Engineer: The target is a DUF982 domain-containing protein from Hyphomicrobiales.

Target sequence: MSSKVSGIFHRPVVVQPGRIDRDRVVVSAADAARVLAREWRGDSAKRQRAIAACLDVVSGRKPPRHARSAFIDAARDARILIE

Starting binder: MKLKDVIEEAAEEFKDSNDRNDVLLFLIDIIDALAVFAASASEEVSEEYSEFRSEAIELARKVQKSESNSDELEELKKEVEEIVEKVYEVEDNN

Here is the predicted structure of the unmutated complex.
């Protein structure tokens, strides 16, 4: 059994939830959940789905890409995704 | 590093929050930490951490369905604290 967190993304996701010079590099489902909980403006169905996806990944029910994809969708919808 | 230290640090904003997302984030941190520490624990302790992890997962599902600032969330926070107390007891005795 691995000693590492199993929710690591194959590629990071970069978001800018606040001011223009404060990028957040999101590397895992747990990181994503923190950004969704602490740095999100407003609420949306995509935000809720992304939080649920992060829990699914941390719980071991889904692979990390499940949360990564949902997080990207939520971040794009919120216009904070850095592409 | 001790599991208690990881959980105590994650608990800072949970303790006084009535926002369901803060409670959910703490549970996600607990679920993740239990998996990490179970990997290097003895068989018996690993089995206990895995059971607590399963309890935390089910509790997280209930938190997702609750509302911030609600009596239901306050009861769920008490259940989170009960899981944490069980985790500390196992670590202290092993």
């Amino acid at each position: 059994m691995s000693s590492k967190v199993s929710g690591i993304f194959h590629r990071p996701v970069v978001v800018q939830p606040g001011r223009i010079d404060r990028d957040r590099v999101v590397v895992s489902a747990a990181d994503a959940a923190r950004v969704l909980a602490r740095e999100w403006r407003g609420d949306s169905a995509k935000r809720q789905r992304a939080i649920a996806a992060c829990l699914d990944v941390v719980s071991g029910r889904k692979p990390p890409r499940h949360a990564r994809s949902a997080f990207i969708d939520a971040a794009r919808d919120a216009r904070i995704l850095i592409e | 590093m001790k599991l208690k230290d990881v959980i105590e640090e994650a608990a800072e904003e949970f303790k006084d929050s009535n926002d369901r997302n803060d409670v959910l984030l703490f549970l996600i941190d607990i679920i993740d930490a239990l998996a990490v520490f179970a990997a290097s624990a003895s068989e018996e302790v690993s089995e206990e951490y895995s059971e607590f992890r399963s309890e935390a997962i089910e509790l997280a599902r209930k938190v997702q369905k609750s509302e911030s600032n609600s009596d239901e969330l306050e009861e769920l926070k008490k259940e989170v604290e009960e899981i944490v107390e069980k985790v500390y007891e196992v670590e202290d005795n092993n």

Analyst: All structures and effects of swaps here are computed predictions, not measurements.

Engineer: What do Asp32Asn, Ala39Arg, Arg53Lys and Ile57Leu do to the binder?

Analyst: Predicted affinity holds level, so the starting design remains the template. Leu57 reaches the target's Leu55 and Arg61 as well as Ser59, but position 53 loses its hydrogen bond to the backbone of target Val58, and position 39 leaves target Met1. These changes may offset each other.

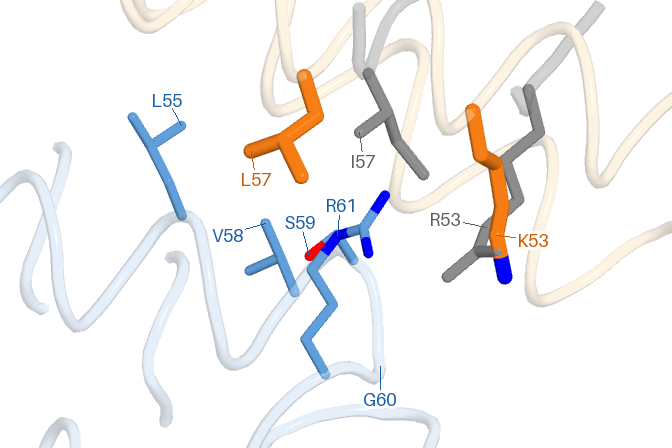
Ile57Leu and Arg53Lys, with old side chains gray and new ones orange, beside target Leu55, Val58, Ser59 and Arg61 in blue. These views use one predicted model apiece and draw its polar contacts as dashes; the text follows the consensus of the predictions, so the two can differ.

Engineer: What about Asp22Glu, Leu24Val, Leu25Phe and Ile28Tyr?

Analyst: Predicted affinity falls sharply, with no reliable placement of the binder. In the template, Leu24, Leu25 and Ile28 cover the target's Ile51, Ala33, Ala37 and Val58, while Asp22 pairs with target Arg38. The rings may crowd this hydrophobic patch, though no swap is isolated.

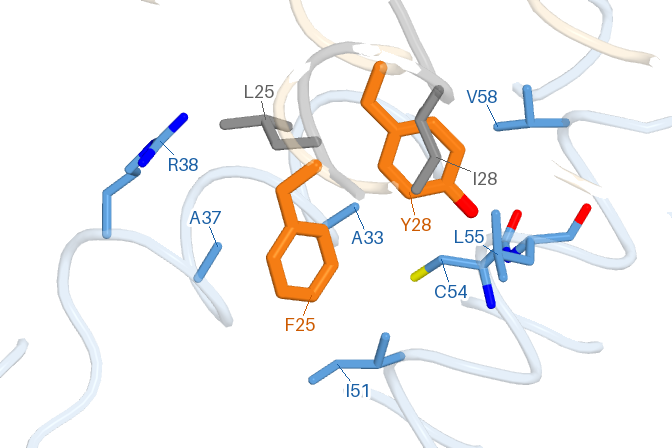
Ile28Tyr and Leu25Phe with target Ala33, Ala37, Ile51 and Val58.

Engineer: And Asn21Phe alone?

Analyst: It is expected to hurt. The ring keeps the contact with target Ala37 and adds target Ile51, which binder Leu24 stops touching. It may simply displace a useful neighbour.

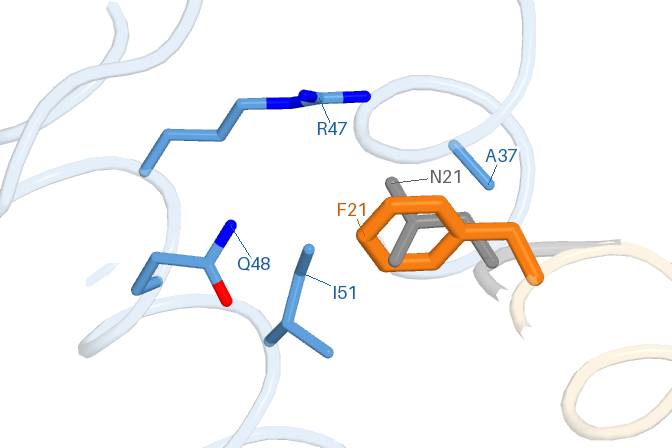
Asn21Phe with target Ala37, Arg47, Gln48 and Ile51.

Engineer: How does a candidate with Val23Thr, Asp29Leu and Ser40Ala fare?

Analyst: Predicted affinity increases, and this becomes the template. Of these positions only 29 touches the target, trading a salt bridge with its Arg34 for packing against that residue. The binder shifts: Asp22 loses target Arg38, Phe14 meets target Ala37, and Asn21 hydrogen-bonds to target Asp43. Leucine plausibly drives this, but the swaps share the credit.

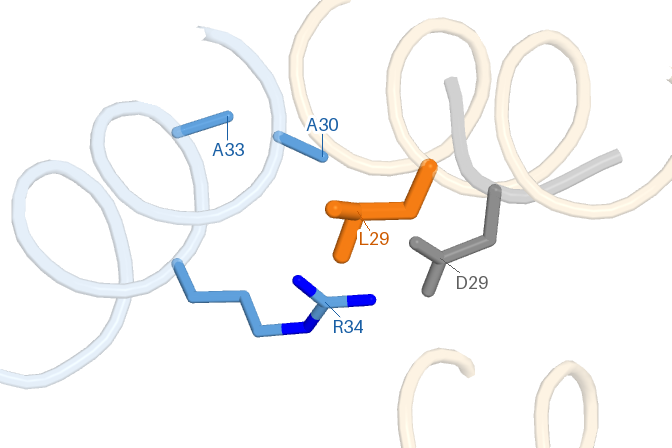
Asp29Leu with target Ala30, Ala33 and Arg34.

Engineer: What does Arg61Gln do?

Analyst: It brings a predicted gain and joins the template. Both side chains only graze the target's own Arg61, so the benefit probably comes from removing repulsion between positive charges.

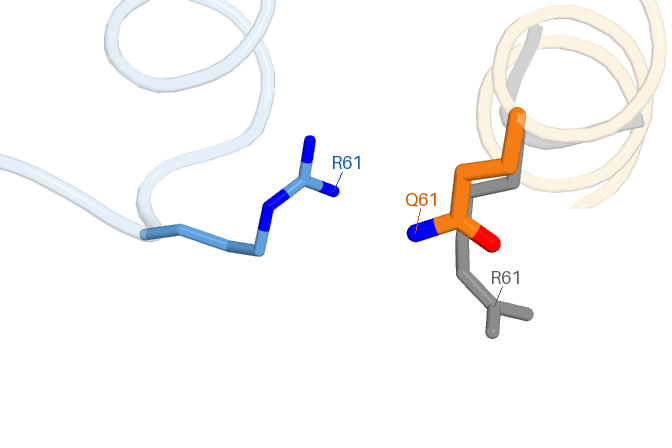
Binder Arg61Gln with the target's Arg61.

Engineer: What about Ile31Val, Arg53Tyr, Ala60Val and Gln64Val?

Analyst: They give a large predicted loss and leave the complex uncertain. The template's Ile31 and Arg53 contact target Val58, while Ala60 and Gln64 rest on target Leu55. Valine branches close to the backbone and suits helices poorly, so it may disturb both patches.

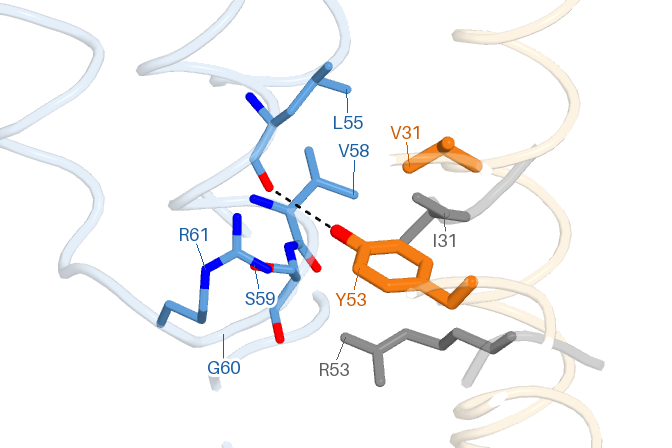
Arg53Tyr and Ile31Val with target Leu55, Val58 and Ser59.

Engineer: And Glu9Asp, Arg20Tyr, Arg53Asn and Ala60Leu?

Analyst: Predicted affinity decreases steeply, again without a dependable structure. Binder Glu9 and Arg20 are peripheral in the template. Like the previous candidate, this one replaces Arg53 and enlarges Ala60, which may have little room against target Leu55.

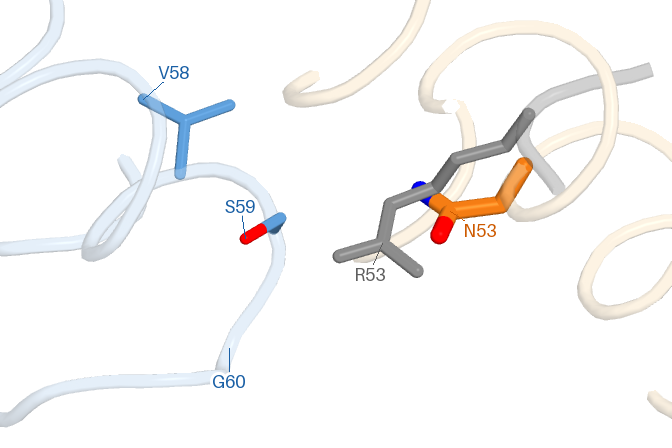
Arg53Asn with target Val58, Ser59 and Gly60.

Engineer: How does Asn21Leu fare?

Analyst: Predicted affinity falls. Leucine still touches target Ile51 but cannot hydrogen-bond to target Asp43, and binder Leu25 and Ile28 lose the target's Leu36 and Cys54. Together with the phenylalanine result, this suggests that a small polar side chain fits here better than a hydrophobic one.

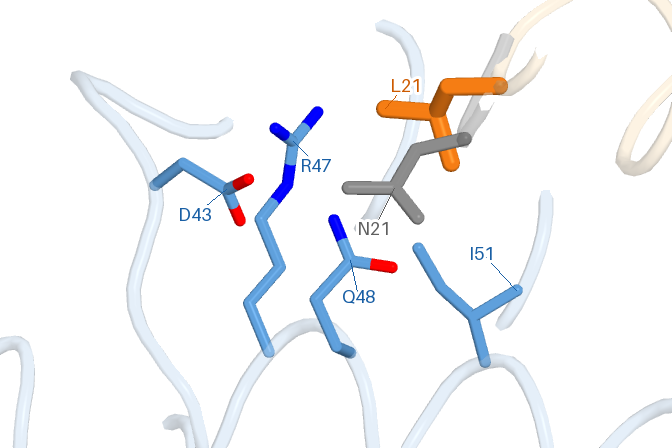
Asn21Leu with target Asp43, Arg47, Gln48 and Ile51.

Engineer: What about Met1Pro?

Analyst: Predicted affinity is about unchanged, and the template stays. Neither residue has a lasting target contact. A salt bridge appears between binder Glu9 and target Arg38, without evident benefit.

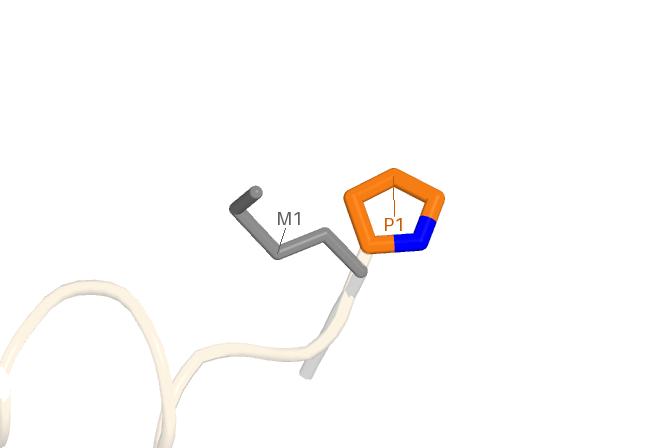
Met1Pro, with no target residue near enough to draw.

Engineer: And Asn21Leu with Ala35Gly and Glu47Lys?

Analyst: That is a predicted loss. The bond to target Asp43 and the same neighbouring contacts disappear as with Asn21Leu alone. Binder positions 35 and 47 lie off the interface, so leucine is the likely cause.

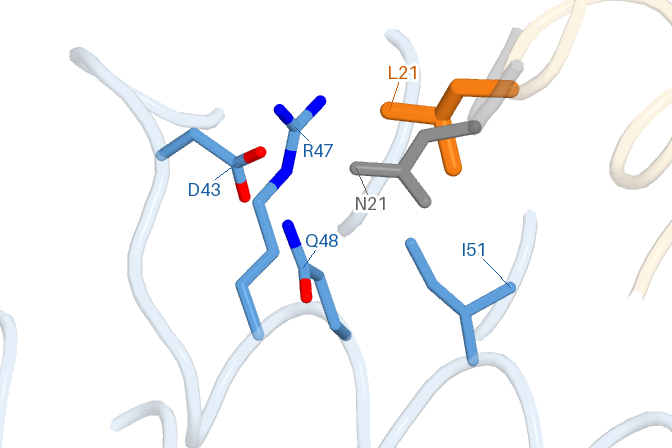
Asn21Leu beside target Asp43, Arg47, Gln48 and Ile51.

Engineer: What if Asn21Leu comes with Ser46Ala and Gln64Leu?

Analyst: Predicted affinity falls a long way. The binder moves, leaving Leu21 just brushing target Ile51, while position 64 slides from target Leu55 to Ala52. Binder Leu25 also loses the target's Leu36 and Ile51. Since position 46 makes no contact, Gln64Leu may account for the extra damage.

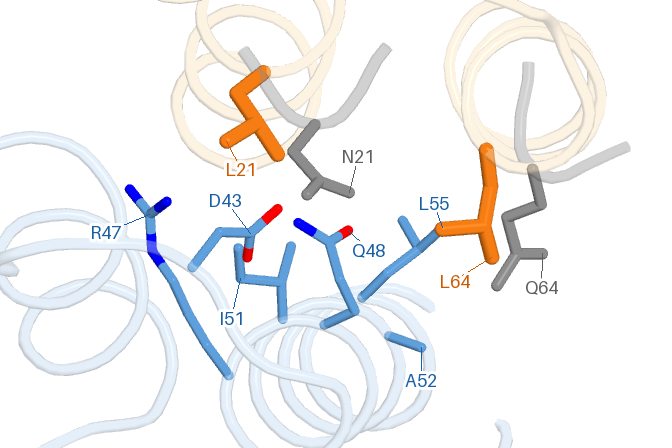
Asn21Leu and Gln64Leu with target Asp43, Ile51, Ala52 and Leu55.

Engineer: How about Leu24Ile, Leu25Met and Gln64Glu?

Analyst: They are expected to hurt badly. Position 24 loosens from target Ile51, position 25 loses the target's Ala33 and Leu36, and binder Asn21 no longer bonds to target Asp43. Glu64 stays on target Leu55. Shape seems to matter here, beyond being hydrophobic, although the added charge could contribute.

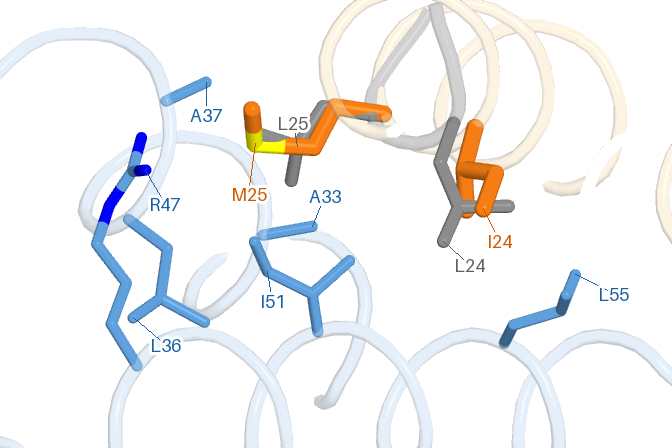
Leu25Met and Leu24Ile with target Ala33, Leu36, Ala37 and Ile51.

Engineer: What do Leu25Lys, Ile28Val and Ile57Met do?

Analyst: Predicted affinity decreases greatly, and no trustworthy complex emerges. The template's Leu25 nestles among target Ala33, Leu36, Ala37 and Ile51, where burying a charge should be costly. Shortening Ile28 probably also weakens its packing on the target's Cys54, Leu55 and Val58.

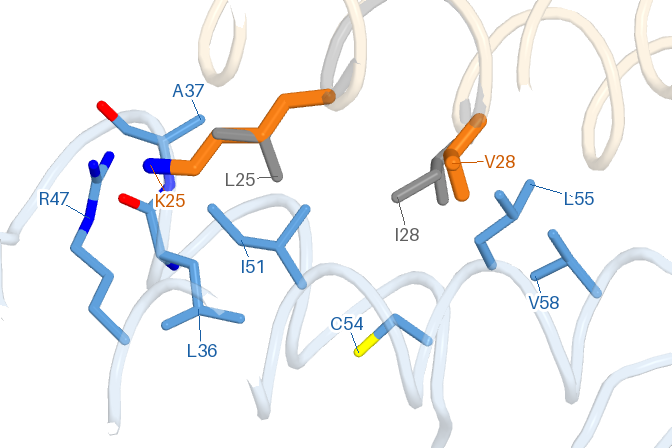
Leu25Lys and Ile28Val laid onto the template's pose, with target Leu36, Ala37, Ile51 and Val58.

Engineer: And Glu13Leu, Thr23Val, Leu29Phe and Ser46Ala?

Analyst: There is little predicted change, so the template stands. Phe29 extends from target Arg34 onto Ala33 and Ala37, Leu13 keeps the contact with target Arg38, and the other positions make none. The wider coverage brings no apparent advantage.

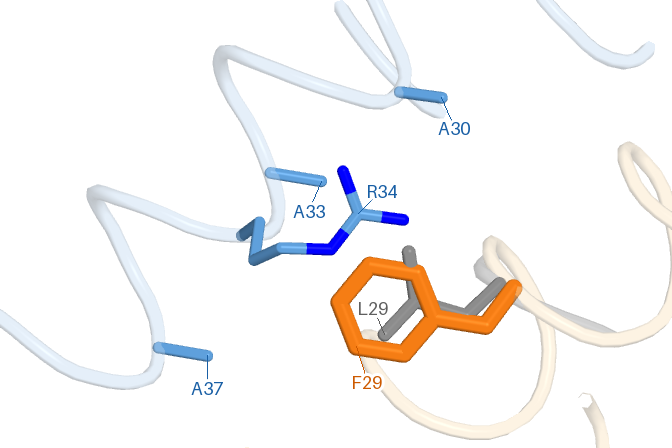
Leu29Phe with target Ala30, Ala33, Arg34 and Ala37.

Engineer: What about Phe14Ile?

Analyst: Predicted affinity stays similar, and the swap is not kept. Isoleucine loses target Ala37, but binder Phe26 takes up that contact. New salt bridges from binder Glu9 and Asp22 to target Arg38 and Arg47 may also compensate.

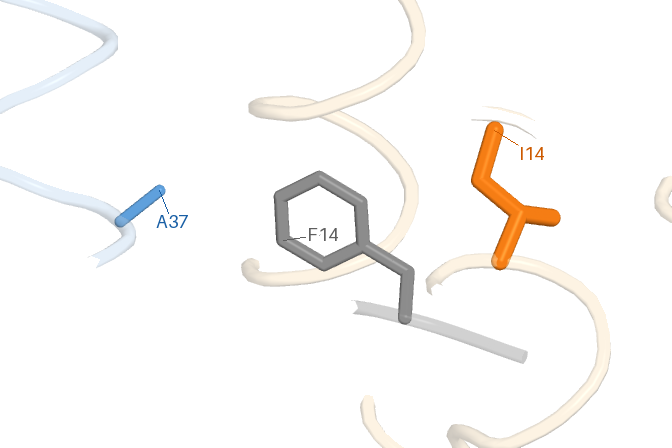
Phe14Ile with target Ala37.

Engineer: How do Glu13Ile, Ile30Ala, Glu58Asp and Glu79Gln fare?

Analyst: Predicted affinity rises, making this candidate the template. Position 13 moves from target Arg38 to Ala37, replacing binder Phe14 there. Binder Glu9 gains a backbone hydrogen bond with target Arg38, and Leu29 reaches target Ala33. Isoleucine plausibly suits the nonpolar alanine, but the other swaps, though out of contact, may contribute.

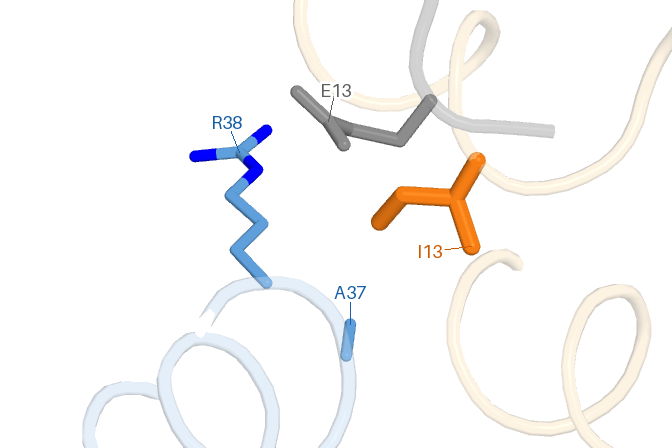
Glu13Ile with target Ala37 and Arg38.

Engineer: What about Leu24Met, Leu29Tyr and Arg53Val?

Analyst: They are predicted to be roughly neutral and are not carried forward. Met24 adds target Leu55 to its Ile51 contact, while Tyr29 keeps the target's Ala30 and Arg34. Hydrogen bonds to target Val58, Asp43 and Arg38 go, perhaps balanced by new polar contacts with its Arg34 and Gln48.

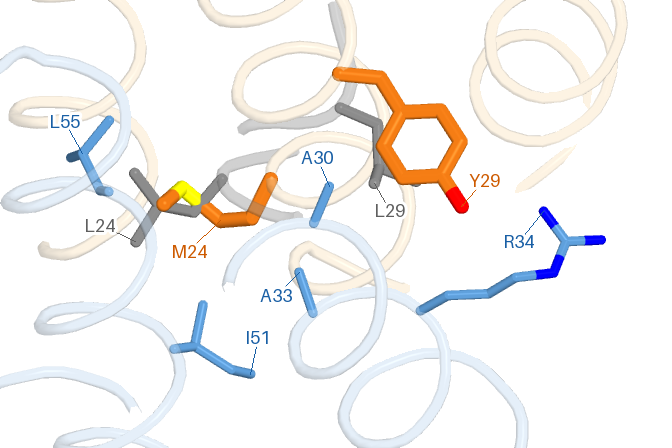
Leu29Tyr and Leu24Met with target Ala30, Arg34, Ile51 and Leu55.

Engineer: And Arg53Ser alone?

Analyst: Predicted affinity hardly moves, and the template keeps arginine. Serine gives up the hydrogen bond to the backbone of target Val58, so that bond appears dispensable. This shifts suspicion for the earlier large losses involving Arg53 toward the accompanying swaps, particularly at Ala60.

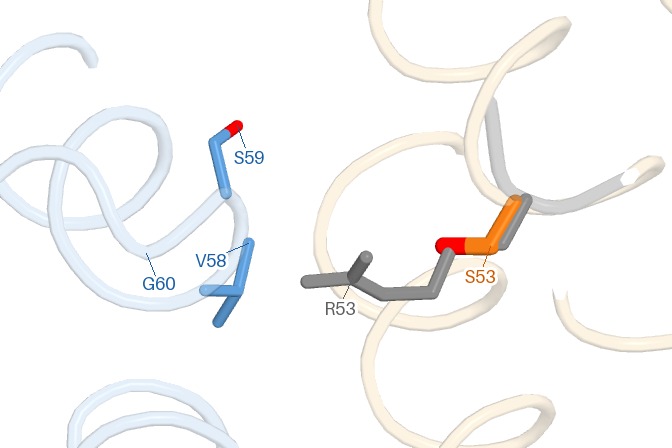
Arg53Ser with target Val58, Ser59 and Gly60.

Engineer: What do Leu24Ile, Leu29Trp, Ile57Gln and Gln64Glu do?

Analyst: The predicted loss is large. Trp29 hydrogen-bonds to the backbone of target Ala30 but loses target Ala33, and position 64 leaves target Leu55 for Ala52. Binder Ile13 loses target Ala37, and Glu9 its backbone bond with target Arg38. Leu24Ile and Gln64Glu also occur together in another large loss, so either could be responsible.

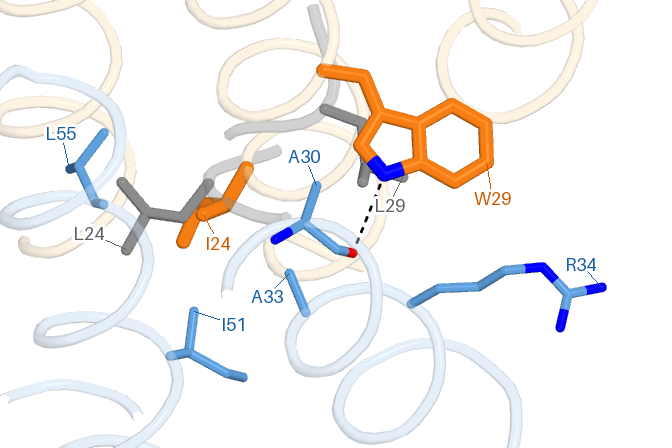
Leu29Trp and Leu24Ile with target Ala30, Ala33, Arg34 and Ile51.

Engineer: Which design is best overall?

Analyst: It is the template carrying Glu13Ile, Val23Thr, Asp29Leu, Ile30Ala, Ser40Ala, Glu58Asp, Arg61Gln and Glu79Gln. Its predicted affinity is far above the starting design's, and its interface is modelled with confidence.

Final binder: MKLKDVIEEAAEIFKDSNDRNDTLLFLILAIDALAVFAAAASEEVSEEYSEFRSEAIDLAQKVQKSESNSDELEELKKQVEEIVEKVYEVEDNN

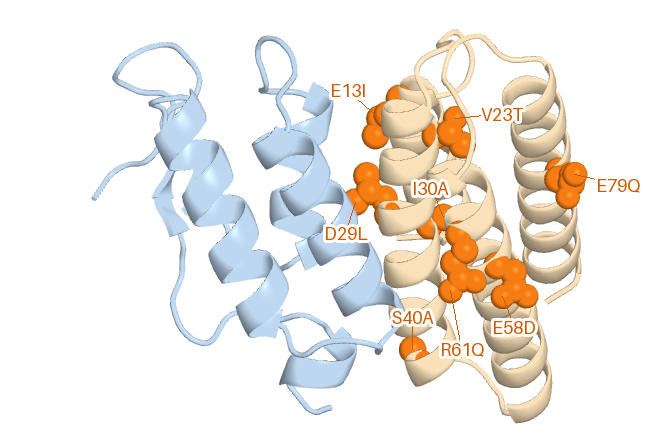
The final complex, with the target pale blue, the binder pale orange and side chains that differ from the start as orange spheres.

Engineer: What does this target want from a binder?

Analyst: The predictions favor an aliphatic ridge on the binder's second helix. Leu24, Leu25, Ile28 and Ile31 cover the target's Ala33, Leu36, Ala37, Ile51, Cys54, Leu55 and Val58. Beside them, binder position 21 does best as asparagine, within reach of target Asp43. Leu29 and Ile13 extend the nonpolar surface, though each arrives with other swaps, and position 29 appears to tolerate phenylalanine or tyrosine.

On the binder's third helix, they favor a small Ala60 and a neutral Gln64 against target Leu55, and glutamine over arginine at 61, opposite the target's Arg61. Binder Arg53 is replaceable.

The best-supported thing to avoid is a hydrophobic residue at binder position 21. Grouped swaps also argue against charge at 25, rings at 25 and 28, valine or isoleucine at 24, extra bulk at 60 and replacing Gln64.